Client: My target is the 2,3-diphosphoglycerate-dependent phosphoglycerate mutase from the Parcubacteria group: MSQLRLVLCRHTEVDLNAEHRYTGQIDVPLNSAGKEQAERLASELSKLKVSAIYSSDLIRAMQTASEIAIFHPLLSLITDQRLREVNLGQLNGMLKSEVKLKYPNQKFSTHNPDFDFSDVGGESRTAVIRRYTEFFNELTKNVGTSLDVQDNIVVVGHGTALRIFLESLGIACLLEQGNHQIILYSTKTN

My starting design is this 90-residue minibinder: MFLPDLSNIPGFSRADIIEYGANQAYRLMVAIGDRALVEEAVEEVSEILSRREARQLRRALERLLEVSAEEGRDLPYSERRAIVQEVLAE

Predicted structure:
């Protein structure tokens, strides 16, 4: 069976989030509220049968995943840079209000399918979709036949990149900071 | 390995590594209660610490567990952070 049950999680709060700044691939750790949020997320997921835990290699995702891993102590946390947030180029670190002032005629929004972050030196939406798809297809190939129907794979990622990926699958993104969404994933065969 | 390698994260100080290790070991002890797993976690973090820093990690964990036992409750993060900071200031 080449279908995975994925528990997709967004990392919890960092200071740049609380300051209403675009974070992108800036490698900042969880703040105090984020650490508390990660502990709550871990408790929520403690009831699941988890067979693997993956995360982005950005520290905030790794910290979030490490909390989840406490309740699954025989598992190793596996990181992969393909799970990183979108590289937002020149927007990285900017206040969202500053972006509106600097680019008044453009609708910079992580939800806008017509905006391409390569316009500001970052990643295109297509590039994000490609690296996420490559990761999950590789994962499905490597582990999909060895898992039971109830085995969950936890993947801790980032808000914009996960939204772009889910939308590319036709799945409505329900993820908010510090929560999870369960999906069934399979590779395209033809 | 249970814990990620934190040795090369920009802006993550030695004190941050010690606090992280002590907190994760404390949480593992409260959640699972398996001393061998807790010791393994402490040893894993200690691989990237100096001998002095590893002693600070173990002392911080000891203090967290002592306070938790004395008060008969699991400590929230804010209280654990304050306890670790006190140990690091010794």
């Amino acid at each position: 069976m080449s279908q995975l049950r994925l528990v997709l999680c967004r990392h919890t709060e960092v200071d740049l989030n609380a300051e209403h700044r675009y974070t992108g691939q800036i490698d900042v750790p969880l703040n105090s509220a984020g650490k508390e949020q990660a502990e709550r997320l871990a408790s929520e997921l403690s009831k699941l049968k988890v067979s693997a835990i993956y995360s982005s290699d950005l520290i905030r995702a790794m910290q979030t995943a490490s909390e989840i891993a406490i309740f699954h102590p025989l598992l190793s946390l596996i990181t992969d840079q393909r799970l990183r947030e979108v590289n937002l180029g020149q927007l990285n670190g900017m206040l969202k209000s500053e972006v509106k002032l600097k680019y008044p005629n453009q609708k910079f929004s992580t939800h806008n399918p017509d905006f391409d972050f390569s316009d500001v030196g970052g990643e295109s939406r297509t590039a994000v979709i490609r690296r996420y798809t490559e990761f999950f297809n590789e994962l499905t190939k490597n582990v999909g036949t060895s898992l039971d129907v109830q085995d969950n794979i936890v993947v801790v990622g980032h808000g914009t990149a996960l939204r772009i990926f889910l939308e590319s699958l036709g799945i409505a993104c329900l993820l908010e900071q510090g929560n999870h969404q369960i999906i069934l994933y399979s590779t395209k065969t033809n | 390995m249970f814990l990620p390698d934190l040795s090369n994260i920009p802006g993550f100080s030695r004190a941050d590594i010690i606090e992280y290790g002590a907190n994760q070991a404390y949480r593992l002890m409260v959640a699972i209660g398996d001393r061998a797993l807790v010791e393994e976690a402490v040893e894993e973090v200690s691989e990237i610490l100096s001998r002095r820093e590893a002693r600070q990690l173990r002392r911080a964990l000891e203090r967290l567990l002592e306070v938790s036992a004395e008060e008969g409750r699991d400590l929230p993060y804010s209280e654990r952070r304050a306890i670790v900071q006190e140990v690091l200031a010794e």

How does it sit on the target?

Consultant: The binder's opening loop lays Phe2, Pro4, Ile9 and Phe12 against the target's Ala69, Met62, Ile59 and Pro29, respectively. Its first helix runs along the target from Lys35 to Pro73, with Arg27 forming salt bridges to the target's Glu39 and Glu67. From its fourth helix, Tyr77 and Arg80 meet the target's Ser32 to Glu39 stretch. All structures and binding effects here are computed and would need experiments to confirm them.

Client: Do Y20Q and L28V together disrupt the binder's association with the target?

Consultant: Yes, the predicted association is disrupted. The binder's Tyr20 hydrogen-bonds to the target's Ser66, whereas Gln20 bonds to its Gln63. Val28 grazes the target's Ile70 but loses leucine's faint contact with Pro73. Both side chains shrink, though this pairing cannot show which matters. The starting design stays.

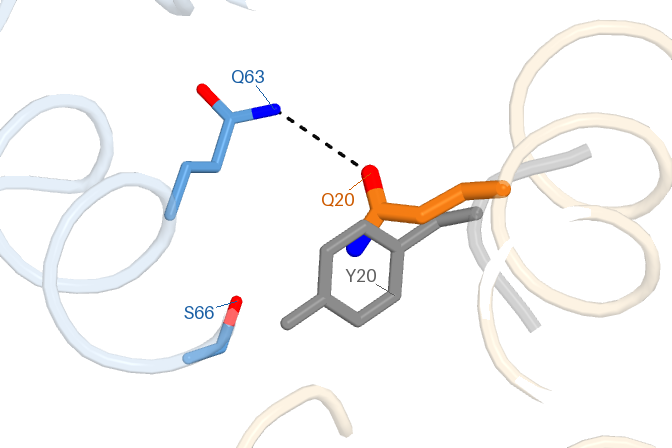
Y20Q near the target's Gln63 and Ser66, with the old side chain gray, the new one orange and target residues blue. In every panel, a dashed line is a polar contact in that particular model; some don't hold up in repeat predictions, and the text doesn't count them.

Client: Can you tell me whether R27K with L37E improves or worsens binding?

Consultant: The pair is predicted to worsen it. Lys27 keeps both salt bridges but no longer packs against the target's Glu39. Glu37 gives up leucine's contact with the target's Pro73, a nonpolar ring that offers little to a charge. Either loss could contribute, and neither swap is kept.

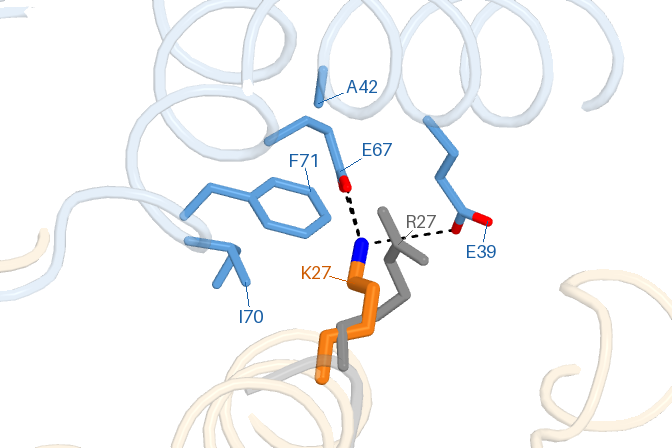
R27K amid the target's Glu39, Ala42, Glu67, Ile70 and Phe71.

Client: Does the variant with P4E and R27Y hold on to the target more tightly?

Consultant: Seemingly not; its predicted grip loosens greatly, and no reliable bound arrangement emerges. Pro4 normally rests on the target's Met62, and tyrosine lacks the positive charge that pairs Arg27 with two target glutamates. Both changes could hurt, so the starting design stands.

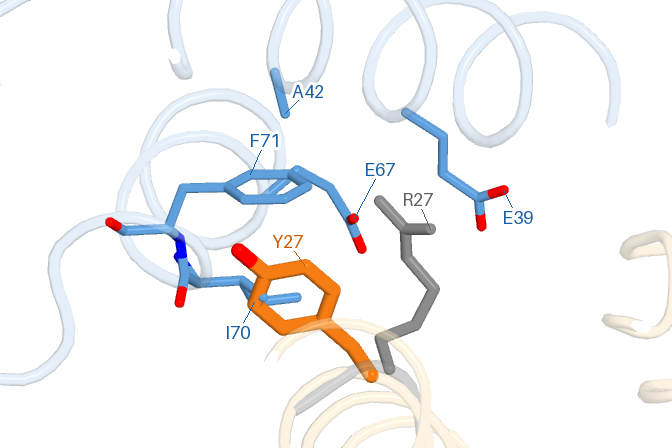
R27Y, overlaid on the earlier design's pose, with the target's Glu39, Glu67 and Ile70.

Client: Should I expect Q24F to boost binding?

Consultant: Yes, a boost is predicted. The binder's Gln24 only skims the target's Ser66, Glu67 and Ile70, while Phe24 settles against Ser66 and Ile70. Covering that isoleucine with a nonpolar ring plausibly outweighs the loss of two polar links, from the binder's Glu19 to Lys35 and its Tyr20 to Ser66. Tyr20 now leans on the target's Gln63. This becomes the best design so far.

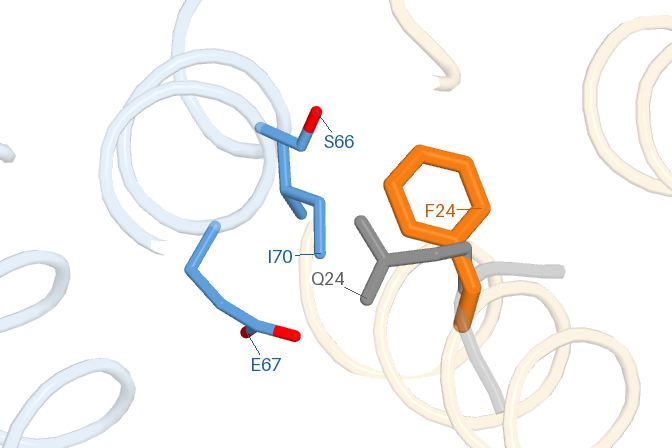
Q24F beside the target's Ser66, Glu67 and Ile70.

Client: Could you let me know whether adding I32Q and Y77M tends to improve or spoil binding?

Consultant: It tends to improve predicted binding. The binder's Gln32 keeps isoleucine's contact with the target's Pro73 and adds a hydrogen bond to the backbone of Ile70. Flexible Met77 lies along the target's Lys35, Glu36 and Glu39, where tyrosine covers Ser32, Lys35 and Glu36. The binder's Leu28 also closes onto Ile70. The credit cannot be divided, and both swaps join Q24F in the best design so far.

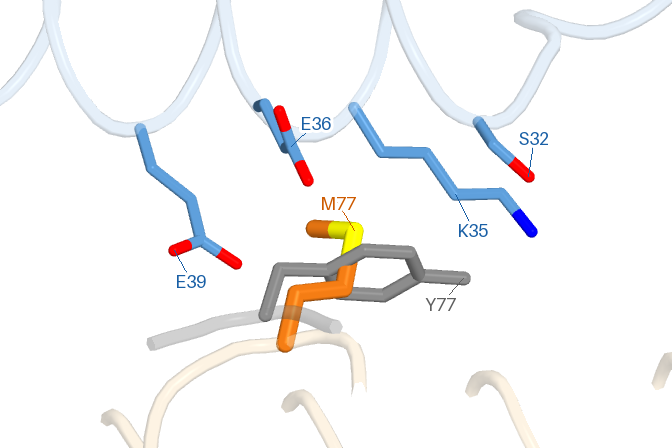
Y77M alongside the target's Ser32, Lys35, Glu36 and Glu39.

Client: Does P4M disrupt association?

Consultant: Yes, severely, according to the prediction. Met4 retains proline's contacts with the target's Ile59 and Met62 and adds Gln63. However, the binder's Phe2 loses a backbone hydrogen bond to Ser66, its Ile9 leaves Pro29, and its Tyr20 leaves Gln63. Proline's rigid ring may hold the loop in a shape that serves those residues. Pro4 stays.

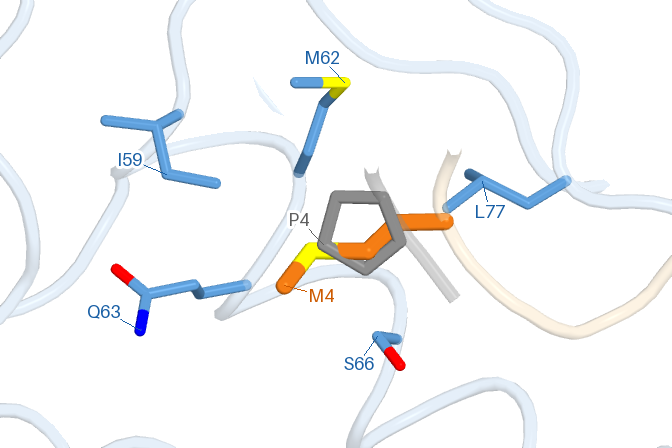
P4M with the target's Ile59, Met62, Gln63 and Ser66.

Client: Do A31L and Q32F together improve or worsen binding?

Consultant: They worsen predicted binding sharply. The binder's Leu31 still meets the target's Phe71, and Phe32 still meets Pro73, but phenylalanine cannot supply glutamine's hydrogen bond to Ile70. Several contacts of the binder's opening loop also change, so the added bulk may shift how it sits. Neither swap can be blamed alone, and both are dropped.

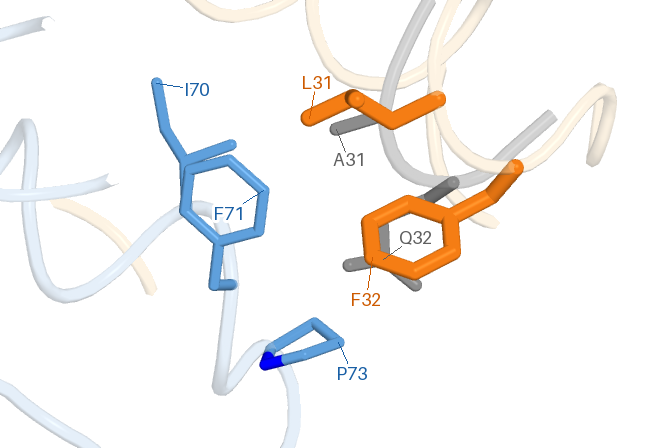
A31L and Q32F near the target's Ile70, Phe71 and Pro73.

Client: Does the P10E variant hold on more tightly?

Consultant: Seemingly not; its modelled grip stays similar. The binder's Pro10 just brushes the target's Asp27, and Glu10 just brushes Pro29. This loop position seems too peripheral for the swap to matter, and it is not adopted.

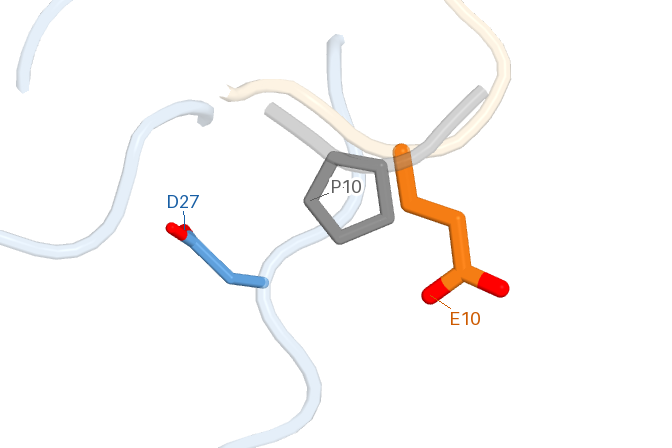
P10E near the target's Asp27.

Client: Should I expect L28V alone to boost binding?

Consultant: No, the prediction is essentially unchanged. Either side chain rests on the target's Ile70, so a smaller nonpolar residue seems sufficient. That points to Y20Q as the likelier cause of the earlier decline, although the surrounding design has since changed. Leu28 remains.

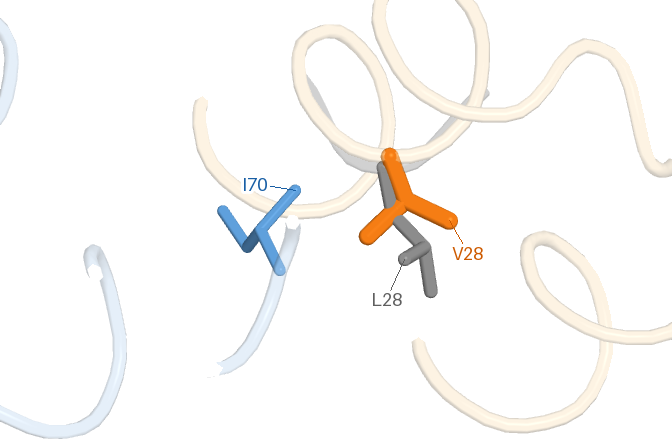
L28V beside the target's Ile70.

Client: Would you say F24M tends to improve or spoil binding?

Consultant: It tends to spoil it, as modelled. Met24 touches the same target residues, Ser66 and Ile70, so the contacts alone do not explain the decline. A flat, rigid ring may cover this surface better than a flexible chain. Phe24 stays.

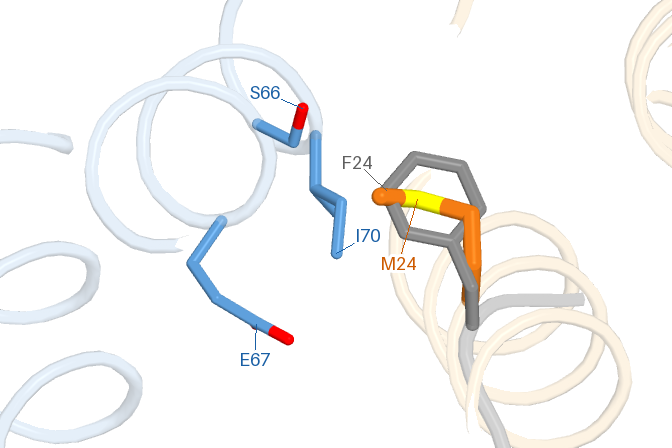
F24M against the target's Ser66, Glu67 and Ile70.

Client: Does P4E by itself disrupt association?

Consultant: Yes, the computed disruption is large. Glu4 makes no lasting contact, and the binder's Phe2 moves onto the target's Ile59, Met62 and Gln63, losing its backbone bond to Ser66. A charge suits that nonpolar patch poorly, but since methionine also fares badly, losing proline's shape may be the common cause. The swap is discarded.

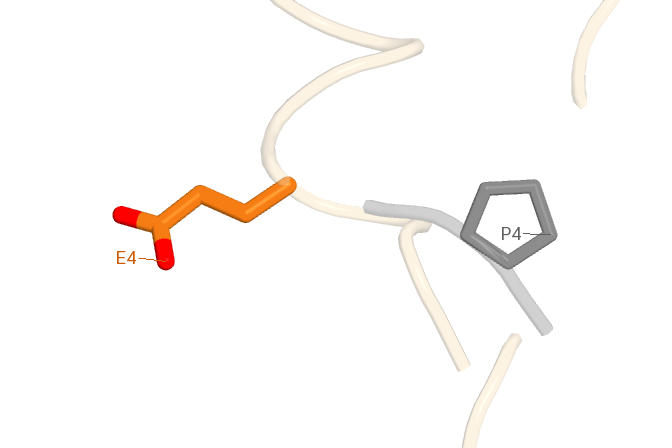
P4E, with the old binder overlaid on the new pose and no target residue near enough to draw.

Client: Can you tell me whether R27V improves or worsens binding?

Consultant: It worsens predicted binding drastically, leaving no dependable pose. Short, neutral valine cannot reproduce arginine's bridges to the target's Glu39 and Glu67. Those likely anchor the binder's first helix, which fits the milder decline of the lysine-containing variant. Arg27 is retained.

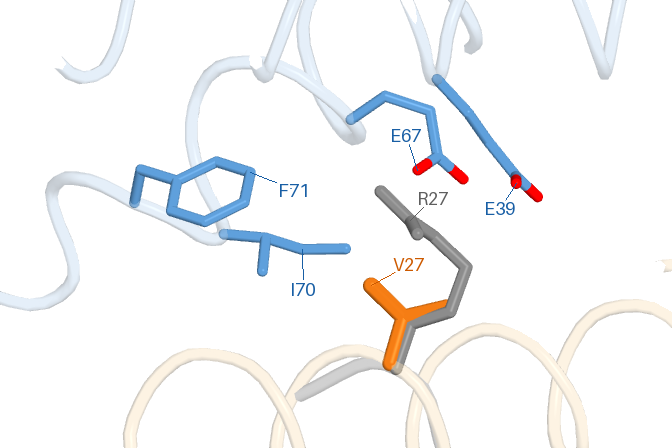
R27V, overlaid on the earlier design's pose, with the target's Glu39, Glu67, Ile70 and Phe71.

Client: Does the F24Y variant hold on more tightly?

Consultant: Seemingly not; its predicted grip loosens. Tyr24 still lies against the target's Ser66 and Ile70, but Ser66 trades its hydrogen bond with the binder's Phe2 backbone for one with Tyr20. The added hydroxyl may be awkward to accommodate here, so phenylalanine stays.

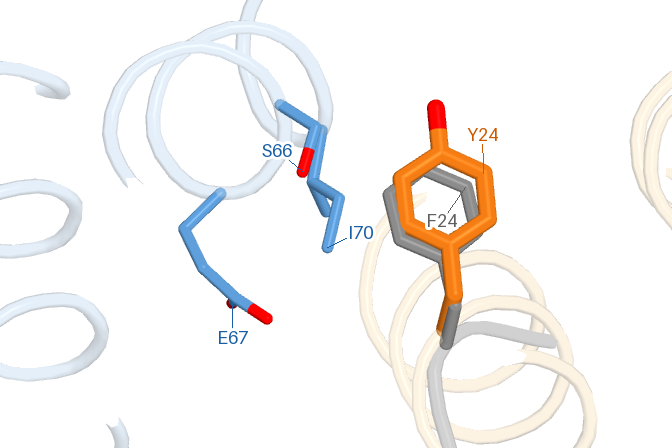
F24Y next to the target's Ser66, Glu67 and Ile70.

Client: Should I expect R80L to boost binding?

Consultant: No, expect a steep decline in computed binding. Leucine loses the salt bridge to the target's Glu39 and finds no steady partner. The binder's Arg81 also ends up near the target's Lys35, where like charges can repel. Glu39 appears to need both binder arginines, and Arg80 is kept.

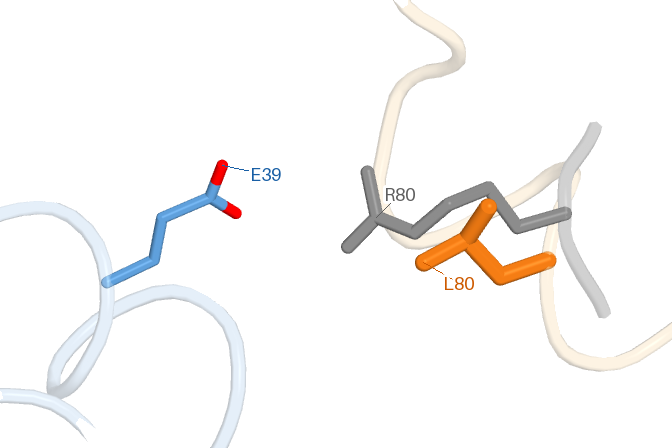
R80L near the target's Glu39.

Client: I would like to know whether F12W tends to improve or spoil binding.

Consultant: It tends to improve it in the predictions. Both rings rest on the target's Pro29, and no new partner accounts for the gain. Aromatic faces stack well on proline, and tryptophan's broader one may cover it more fully. Trp12 joins the best design so far.

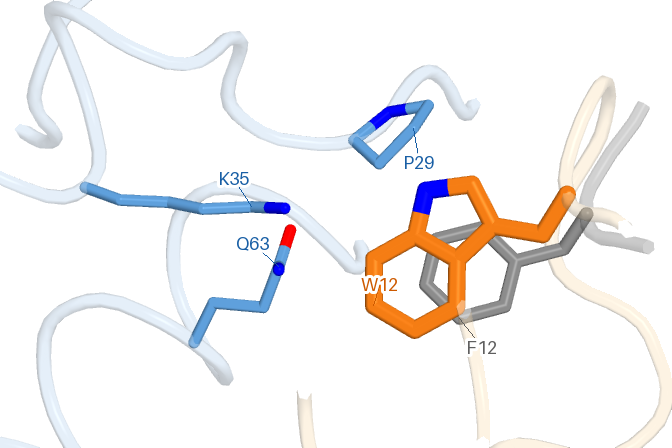
F12W with the target's Pro29, Lys35 and Gln63.

Client: Does Y20W disrupt association?

Consultant: Yes, association is predicted to suffer. Tyr20 sits against the target's Gln63, whereas Trp20 only grazes Gln63 and Lys35. The binder's Phe2 also loses its hold on the target's Ser66 and Pro73. With the glutamine-containing variant also worse, tyrosine's size and shape seem the better fit, and it stays.

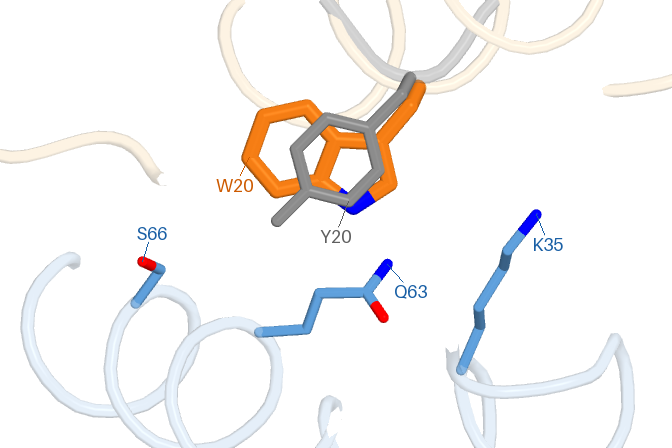
Y20W near the target's Lys35, Gln63 and Ser66.

Client: Does V30R improve or worsen binding?

Consultant: Neither; it looks neutral in the prediction. Although it belongs to the binder's first helix, position 30 makes no consistent target contact as valine or arginine, which probably explains the tolerance. Val30 remains.

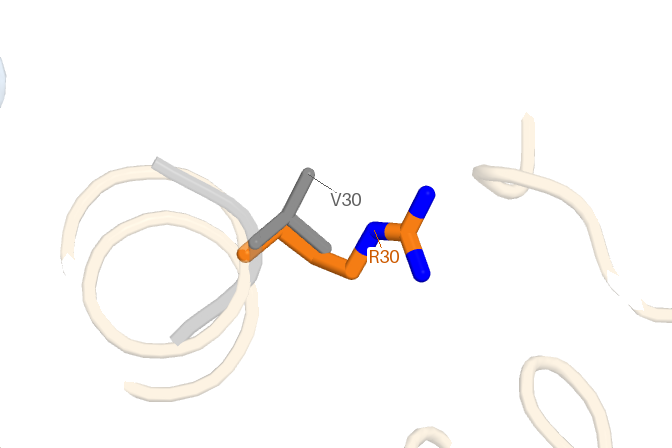
V30R, with no target residue near enough to draw.

Client: Which design comes out best overall?

Consultant: The one carrying F12W, Q24F, I32Q and Y77M, with a confidently modelled interface and far better predicted binding than the start: MFLPDLSNIPGWSRADIIEYGANFAYRLMVAQGDRALVEEAVEEVSEILSRREARQLRRALERLLEVSAEEGRDLPMSERRAIVQEVLAE

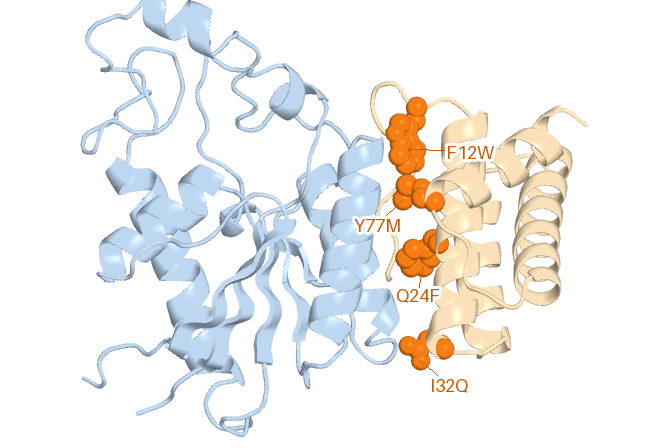
The final complex, with the target pale blue, the binder pale orange and the side chains that differ from the start as orange spheres.

Client: So what does this target want from a binder?

Consultant: The predictions favor arginines at binder positions 27 and 80, both pairing with the target's Glu39 and the first also with Glu67. In the binder's loop, they favor proline at 4 against the target's Ile59 and Met62, and tryptophan at 12 over Pro29. In its first helix, they prefer phenylalanine at 24 on the target's Ser66 and Ile70, and tyrosine at 20 on Gln63. The binder's Gln32, bonding to the target's Ile70 backbone, and Met77, lying along Lys35, Glu36 and Glu39, are favored as a pair.

Binder positions 10, 28 and 30 tolerate the swaps tried. The predictions argue against removing either arginine's charge, replacing Pro4, enlarging 31 and 32 together, or assuming that a similar side chain will do at 20 or 24.